Target, a bacterial sigma-70 family RNA polymerase sigma factor: MIEGKILIWRLKYGSSDALQRIYEKYVAYLVTLATALLNDVSAAEDIVHDVFVSFAQSTEKLRLEGSLKAYLATCVVNRVRDRVRTRQRQPARLDEACSICSTANGPELSAVCGEELQKLSCAITKLPYEQKEVIILHLQGGLMFKQIAESQNLSINTVQSRYRYALDKLRSLLNSEMT

Starting minibinder, 73 residues: MSEKEKQDKEFNEALEEYDEQFEKFEEKNGGKDPSKKQQLEQLRFLFLLLKELGGDPDKILELMEKFAKLFKQ

Predicted complex (target, then binder):
């Protein structure tokens, strides 16, 4: 459980209210990013935990030129990329990806959430990883295309093309299911 | 003001209100429901993505309002 790991982390590093507040401020955001990329909540939580452990160990050496949010998002994505490259990835389980609205919100809110959000969530799982990464870093992570290009060692043209292709593919998937 | 600029303004105002209700939820619960926080962050991302895809702005606003009510439960 993440809460027990936070308590151990606080004890190890002499208890800093700043570190706890940073964790509480960003953990949901970061787990959401990693879950969207992996379609595996447990793996996402493990990656985010490791990012915070590494962050805590390096705070005295760390110099931020941009936002802390963008820095942590980049750290998470880099670890997700390493996990994806290990080549034992499984296709995302449709149950977890397709049920984002149904189990969390109960029957009333599942009906209100409707097919549109469910279909969008499922459509995201059908994107090639590289296109999904750009969508998430830009919209969820709040990174400009130039920042994404730099952090991922890509040309800005490649980032822009991946974003456009991702949106086009999502529109196509949603329109075919809505007609 | 163009129709698109008006719709963007309405969306941004609704998103600010969604974020405000989410902060109230976190204060009230003291961080005791991390799974629900994660799901609400995922929903926020989906609202942004729906807007980027050209989804019906009124329908997106309706969804945002309905899910903001989850913060009061």
């Amino acid at each position: 459980m993440i809460e027990g790991k936070i308590l151990i982390w606080r004890l190890k590093y002499g208890s800093s209210d700043a570190l706890q507040r940073i964790y509480e401020k960003y953990v949901a955001y970061l787990v959401t990013l990693a879950t969207a990329l992996l379609n595996d909540v447990s793996a996402a939580e493990d990656i985010v935990h490791d990012v915070f452990v590494s962050f805590a160990q390096s705070t005295e050496k760390l110099r931020l030129e941009g936002s802390l949010k963008a820095y942590l998002a980049t750290c998470v994505v880099n670890r997700v990329r390493d996990r994806v490259r290990t080549r034992q990835r499984q296709p995302a389980r449709l149950d977890e990806a397709c049920s984002i609205c149904s189990t969390a919100n109960g029957p009333e809110l599942s009906a209100v959430c409707g097919e549109e959000l469910q279909k969008l969530s499922c459509a995201i799982t059908k994107l090639p990883y590289e296109q999904k990464e750009v969508i998430i870093l830009h919209l969820q992570g709040g990174l400009m295309f130039k920042q994404i290009a730099e952090s991922q060692n890509l040309s800005i043209n490649t980032v822009q093309s991946r974003y456009r292709y991702a949106l086009d593919k999502l529109r196509s998937l949603l329109n075919s299911e809505m007609t | 003001m163009s129709e698109k600029e008006k719709q963007d303004k309405e969306f941004n105002e609704a998103l600010e209100e969604y974020d405000e209700q989410f902060e109230k939820f976190e204060e009230k619960n003291g961080g005791k429901d991390p799974s629900k926080k994660q799901q609400l962050e995922q929903l926020r991302f989906l609202f942004l993505l729906l807007k980027e895809l050209g989804g019906d702005p009124d329908k997106i606003l309706e969804l945002m309002e309905k899910f903001a009510k989850l913060f009061k439960q």

The site is largely helical and centres on a nonpolar patch formed by target L117, L120, I124, I135, I136, L139, L167 and L170, alongside the polar Y163 and R171. Helix 2 of the binder lies across this patch and extends to target V31, T32 and A104, while helix 3 meets target V112. All structures and binding effects described here are computed predictions, not measurements. Each trial mutates the template, meaning the best design so far. Mutated positions always belong to the binder.

Trial 1 changes Q to H at position 38, L to M at 49 and L to N at 70, and is predicted to be strongly affinity-reducing. Binder L49, on helix 2, sits among target L120, I124, I135, L139 and L170. Methionine loses I124 and L170, suggesting that branched leucine fits better. Binder H38 also gives up a backbone hydrogen bond to target T32, so the cause may be shared. Position 70 makes no steady contact either way. The starting design remains the template.

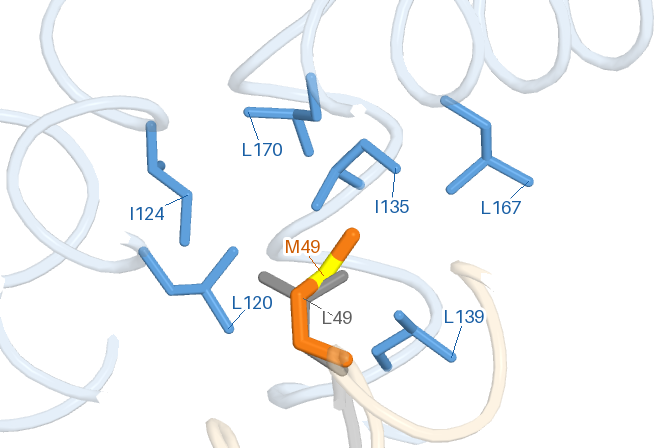
L to M at position 49, with the old side chain gray, the new one orange, and target residues including L120, I124 and L170 blue. The close-ups each come from a single predicted structure, whose polar contacts are dashed; the text counts only contacts that most of the models share.

In trial 2, changing Q to V at position 38, Q to M at 39 and A to I at 68 is beneficial for predicted binding. Binder M39 leaves target A104 for N105 and L109, plausibly because its flexible, nonpolar chain suits the leucine. Binder V38 rests against target T32 without the earlier hydrogen bond, and position 68 has no lasting target contact. All three mutations enter the template, their separate effects unresolved.

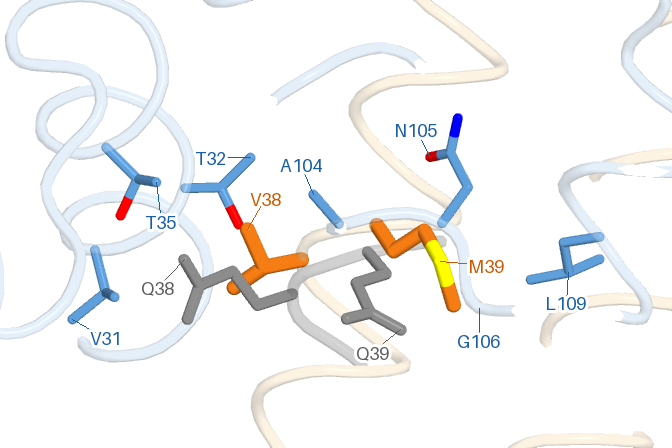
Q to V at position 38 and Q to M at 39, with target T32, A104, N105 and L109.

In trial 3, modelled engagement by the variant with L to V at position 46, E to I at 52 and L to Y at 63 wanes sharply. Binder I52 cannot make glutamate's hydrogen bond to target Y163, and the shorter binder V46 no longer reaches target L117. The backbone of binder L53 also releases target R171. A new hydrogen bond from binder Y63 to target E116 apparently cannot compensate, and the template stands.

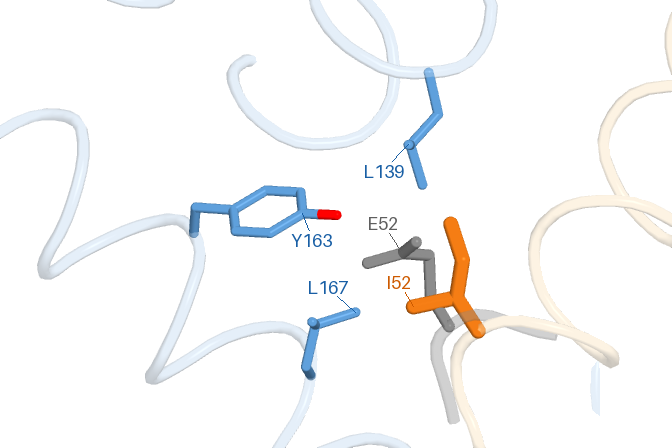
E to I at position 52, with target L139, Y163 and L167.

In trial 4, the computed outcome of E to K at position 41, L to I at 43 and L to F at 70 is an improvement. Where leucine made no steady contact, binder F70 meets target E108, L109 and V112, so the larger ring probably extends the reach of helix 3. Binder I43 and M39 both gain target I100. Position 41 stays against target T32, while binder K66 leaves target V112. The three mutations are carried forward together.

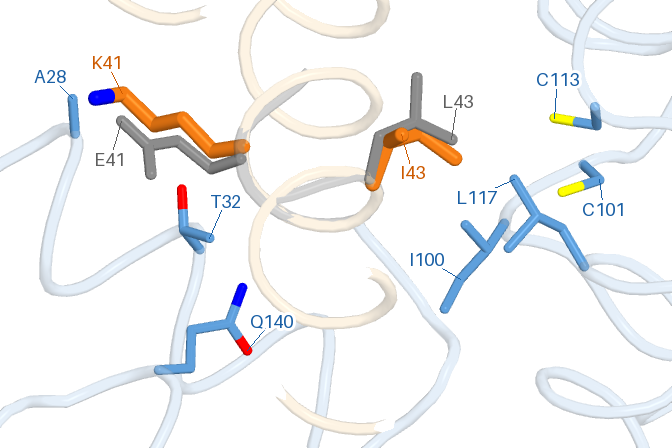
L to I at position 43 and E to K at 41, with target T32, I100 and L117.

With L to K at position 48 and E to L at 52, the binder of trial 5 is expected to bind less tightly. Binder L52 keeps target L139 but loses L167 and the Y163 hydrogen bond, and binder L53 again loses its bond to target R171. Although binder K48 bonds to the backbone of target L139, the result suggests that position 52 benefits from a hydrogen-bond acceptor. Neither mutation is kept.

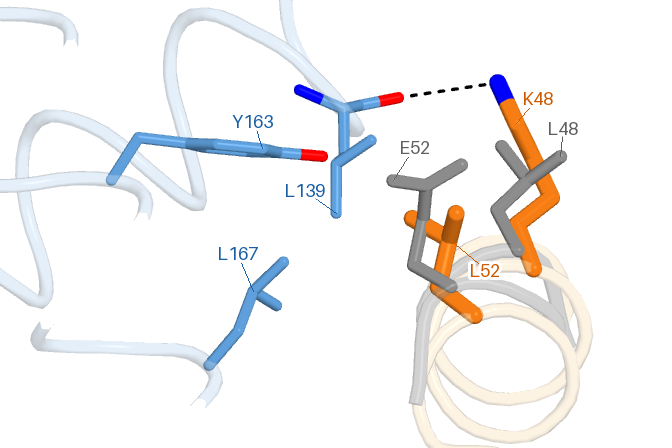
E to L at position 52 and L to K at 48, with target L139, Y163 and L167.

For trial 6, with M to I at position 39, L to K at 46 and K to R at 59, predicted binding is about flat. Binder I39 retains only target I100, and binder K46 trades target I100 and L117 for a hydrogen bond to S121. Binder R59 adds a salt bridge to target E116. Polar gains may offset the lost packing, and the template is unchanged.

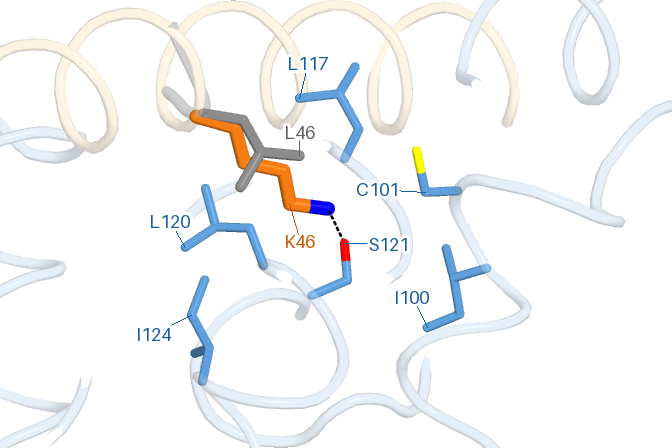
L to K at position 46, with target I100, L117, L120 and S121.

Trial 7 changes M to L at position 39 and L to I at 46, and its predicted classification is affinity-reducing. Binder L39 holds target I100 and L109 but loses the loop residues C101 and N105. Position 46 keeps the same partners, so leucine's shorter reach at 39 is the likelier cause, though altered branching at 46 could matter. Both mutations are dropped.

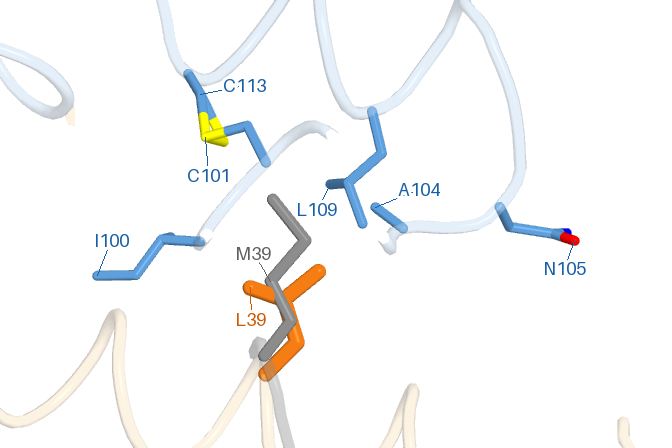
M to L at position 39, with target I100, C101, N105 and L109.

In trial 8, changing K to R at position 41, Q to I at 42 and L to Y at 48 is detrimental to modelled binding. Binder R41 keeps target T32, binder I42 adds target T35 and A36, and binder Y48 leans on target L139, which leucine only grazed. These contacts do not explain the loss. The template is retained.

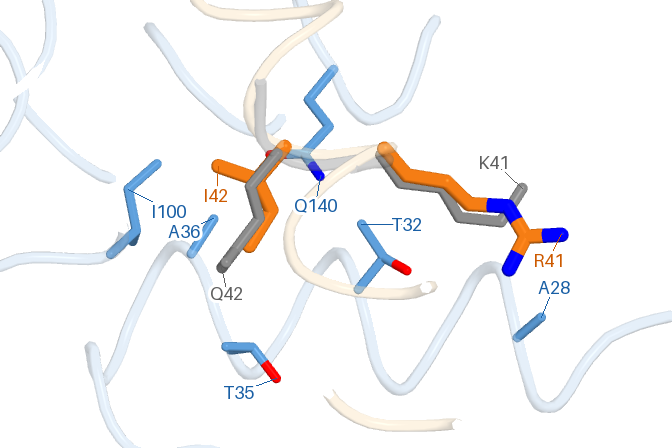
Q to I at position 42 and K to R at 41, with target T32, T35, A36 and I100.

In trial 9, predicted engagement by the variant with V to I at position 38 and F to M at 45 intensifies. The larger binder I38 spans target V31, T32 and T35, where valine touched only T35. Binder M45 gives up target I124 and I135 but keeps I136, L139 and Q140, and the backbone of binder K41 gains a hydrogen bond to target Q140. Flexible methionine may let helix 2 settle more favorably, but neither mutation is tested alone. Both join the template.

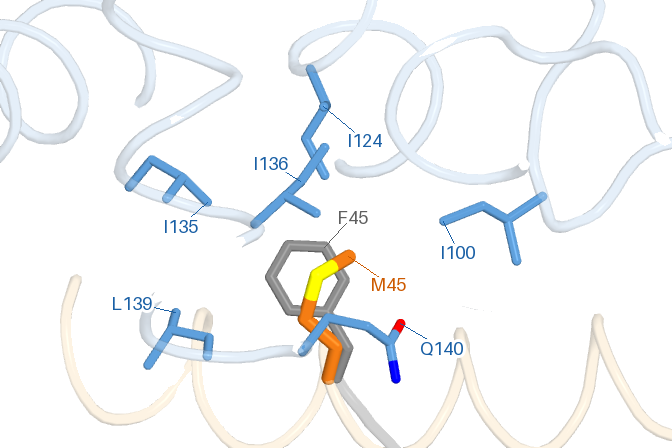
F to M at position 45, with target I124, I135, I136, L139 and Q140.

In trial 10, the expected outcome of K to N at position 32, S to H at 35 and K to L at 36 is essentially no change. Position 32 lies in a loop without steady target contact. Binder L36 meets target L109 as lysine did, perhaps standing in for its hydrocarbon stem, and binder H35 gains target V41 without evident benefit. None is adopted.

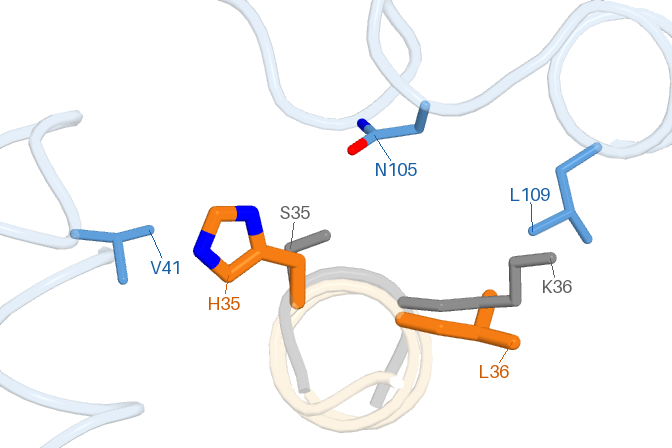
K to L at position 36 and S to H at 35, with target V41, N105 and L109.

With F to M at position 47, L to W at 63 and F to M at 67, the binder of trial 11 is expected to bind less tightly. Binder F67 covers target V112, C113 and L117, whereas methionine keeps only V112. Position 47 loses its glancing contact with target L117, and binder M45 leaves target I136. These losses seem to outweigh the new hydrogen bond from binder W63 to the backbone of target V112. The template stands.

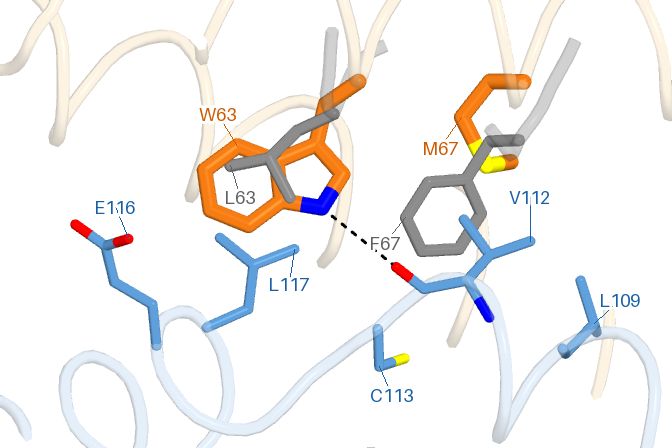
L to W at position 63 and F to M at 67, with target V112, C113, E116 and L117.

The prediction for trial 12, with G to S at position 31 and K to L at 36, is that binding is roughly flat. Loop position 31 has no stable target partner before or after, and position 36 again holds target L109 with either side chain. Binder M39 slips off target C101 at little apparent cost. The mutations are not retained.

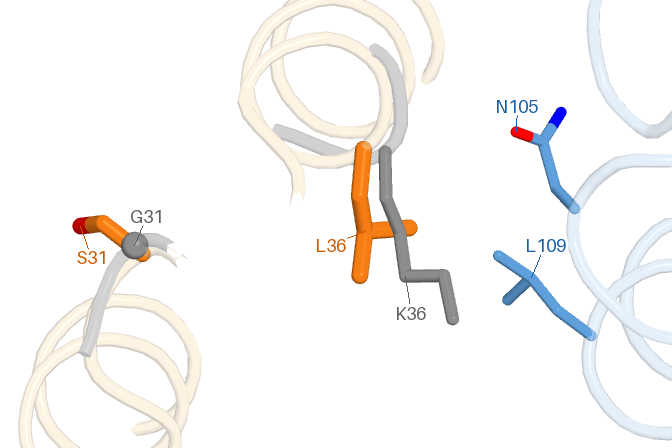
K to L at position 36 and G to S at 31, with target N105 and L109.

Trial 13 changes K to N at position 32, K to L at 36 and L to M at 50, and is computed to be approximately affinity-neutral. Position 50 shifts from target L120 to E116, and binder L36 only brushes target L109. Binder M39 loses target C101, while binder Q73 gains a hydrogen bond to target E108. These small exchanges may cancel, and the template is unchanged.

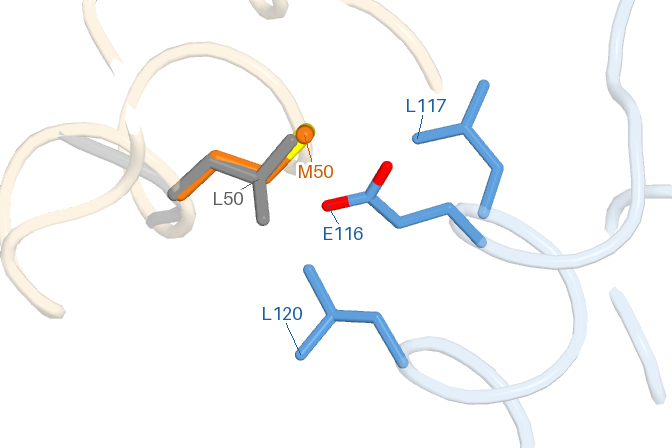
L to M at position 50, with target E116, L117 and L120.

In trial 14, changing I to L at position 43 and L to Y at both 49 and 53 is highly detrimental to predicted binding. The variant cannot be placed reliably on the target, so its contacts are unknown. In the template, binder L49 occupies the nonpolar patch and binder L53 lies against target L167, L170 and R171. Bulky, hydroxyl-bearing rings may not fit there. All three mutations are discarded.

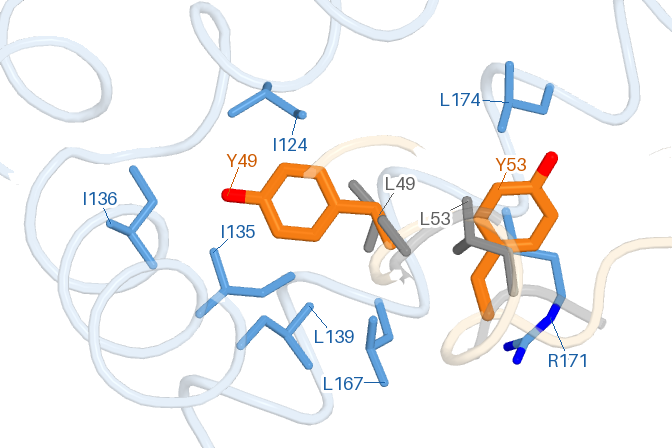
L to Y at positions 49 and 53, with target I124, I135, L139, L167 and R171.

In trial 15, modelled engagement by the variant with E to D at position 52, L to Y at 53 and F to L at 67 falls steeply. Binder D52 still bonds to target Y163, but this shorter residue loses the packing against L139 and L167 and the backbone bond to R171. Binder Y53 exchanges target L170 for L120 and L174, and binder L67 loses target C113 and L117. Any of the three could contribute, and none is kept.

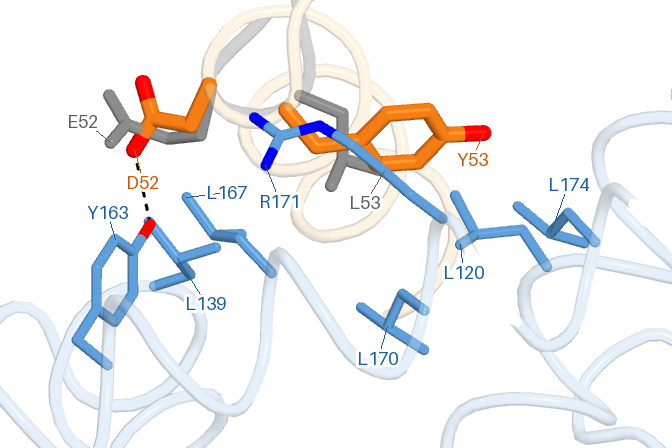
L to Y at position 53 and E to D at 52, with target L139, Y163, L167, L170 and R171.

The best design overall comes from trial 9: MSEKEKQDKEFNEALEEYDEQFEKFEEKNGGKDPSKKIMLKQIRMLFLLLKELGGDPDKILELMEKFIKFFKQ

It differs from the start by binder I38, M39, K41, I43, M45, I68 and F70. It is predicted to bind far better, and its interface is modelled with confidence.

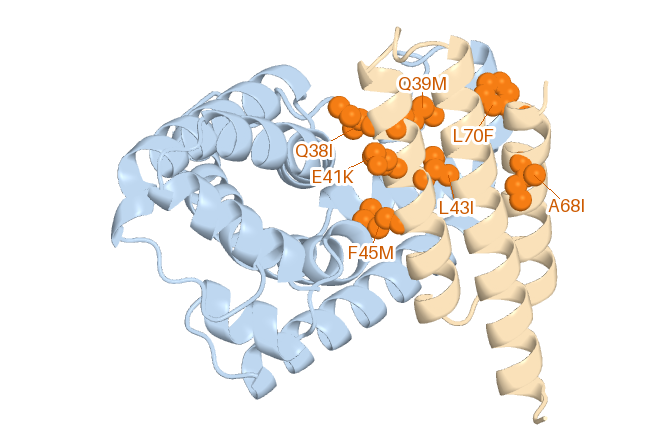
The final complex, with the target pale blue, the binder pale orange and side chains that differ from the start as orange spheres.

The predictions favor a binder whose helix 2 presents a mostly aliphatic face, although mutations made in groups leave each positional preference an inference. Binder M45, L46, L49 and L53 cover the target's nonpolar patch. Isoleucine at position 38 suits target V31, T32 and T35, while methionine at 39 and isoleucine at 43 engage the target loop around I100. Position 52 appears to need glutamate, which both accepts a hydrogen bond from target Y163 and is long enough to lie against L139 and L167. On helix 3, phenylalanines at 67 and 70 are favored for covering the target helix from E108 to L117.

The predictions disfavor designs that replace leucine at 49 or 53, shorten or remove the acid at 52, or take the ring from 67. The mutations tried at positions 31, 32, 35 and 36 make little difference, and added contacts alone do not ensure tighter predicted binding.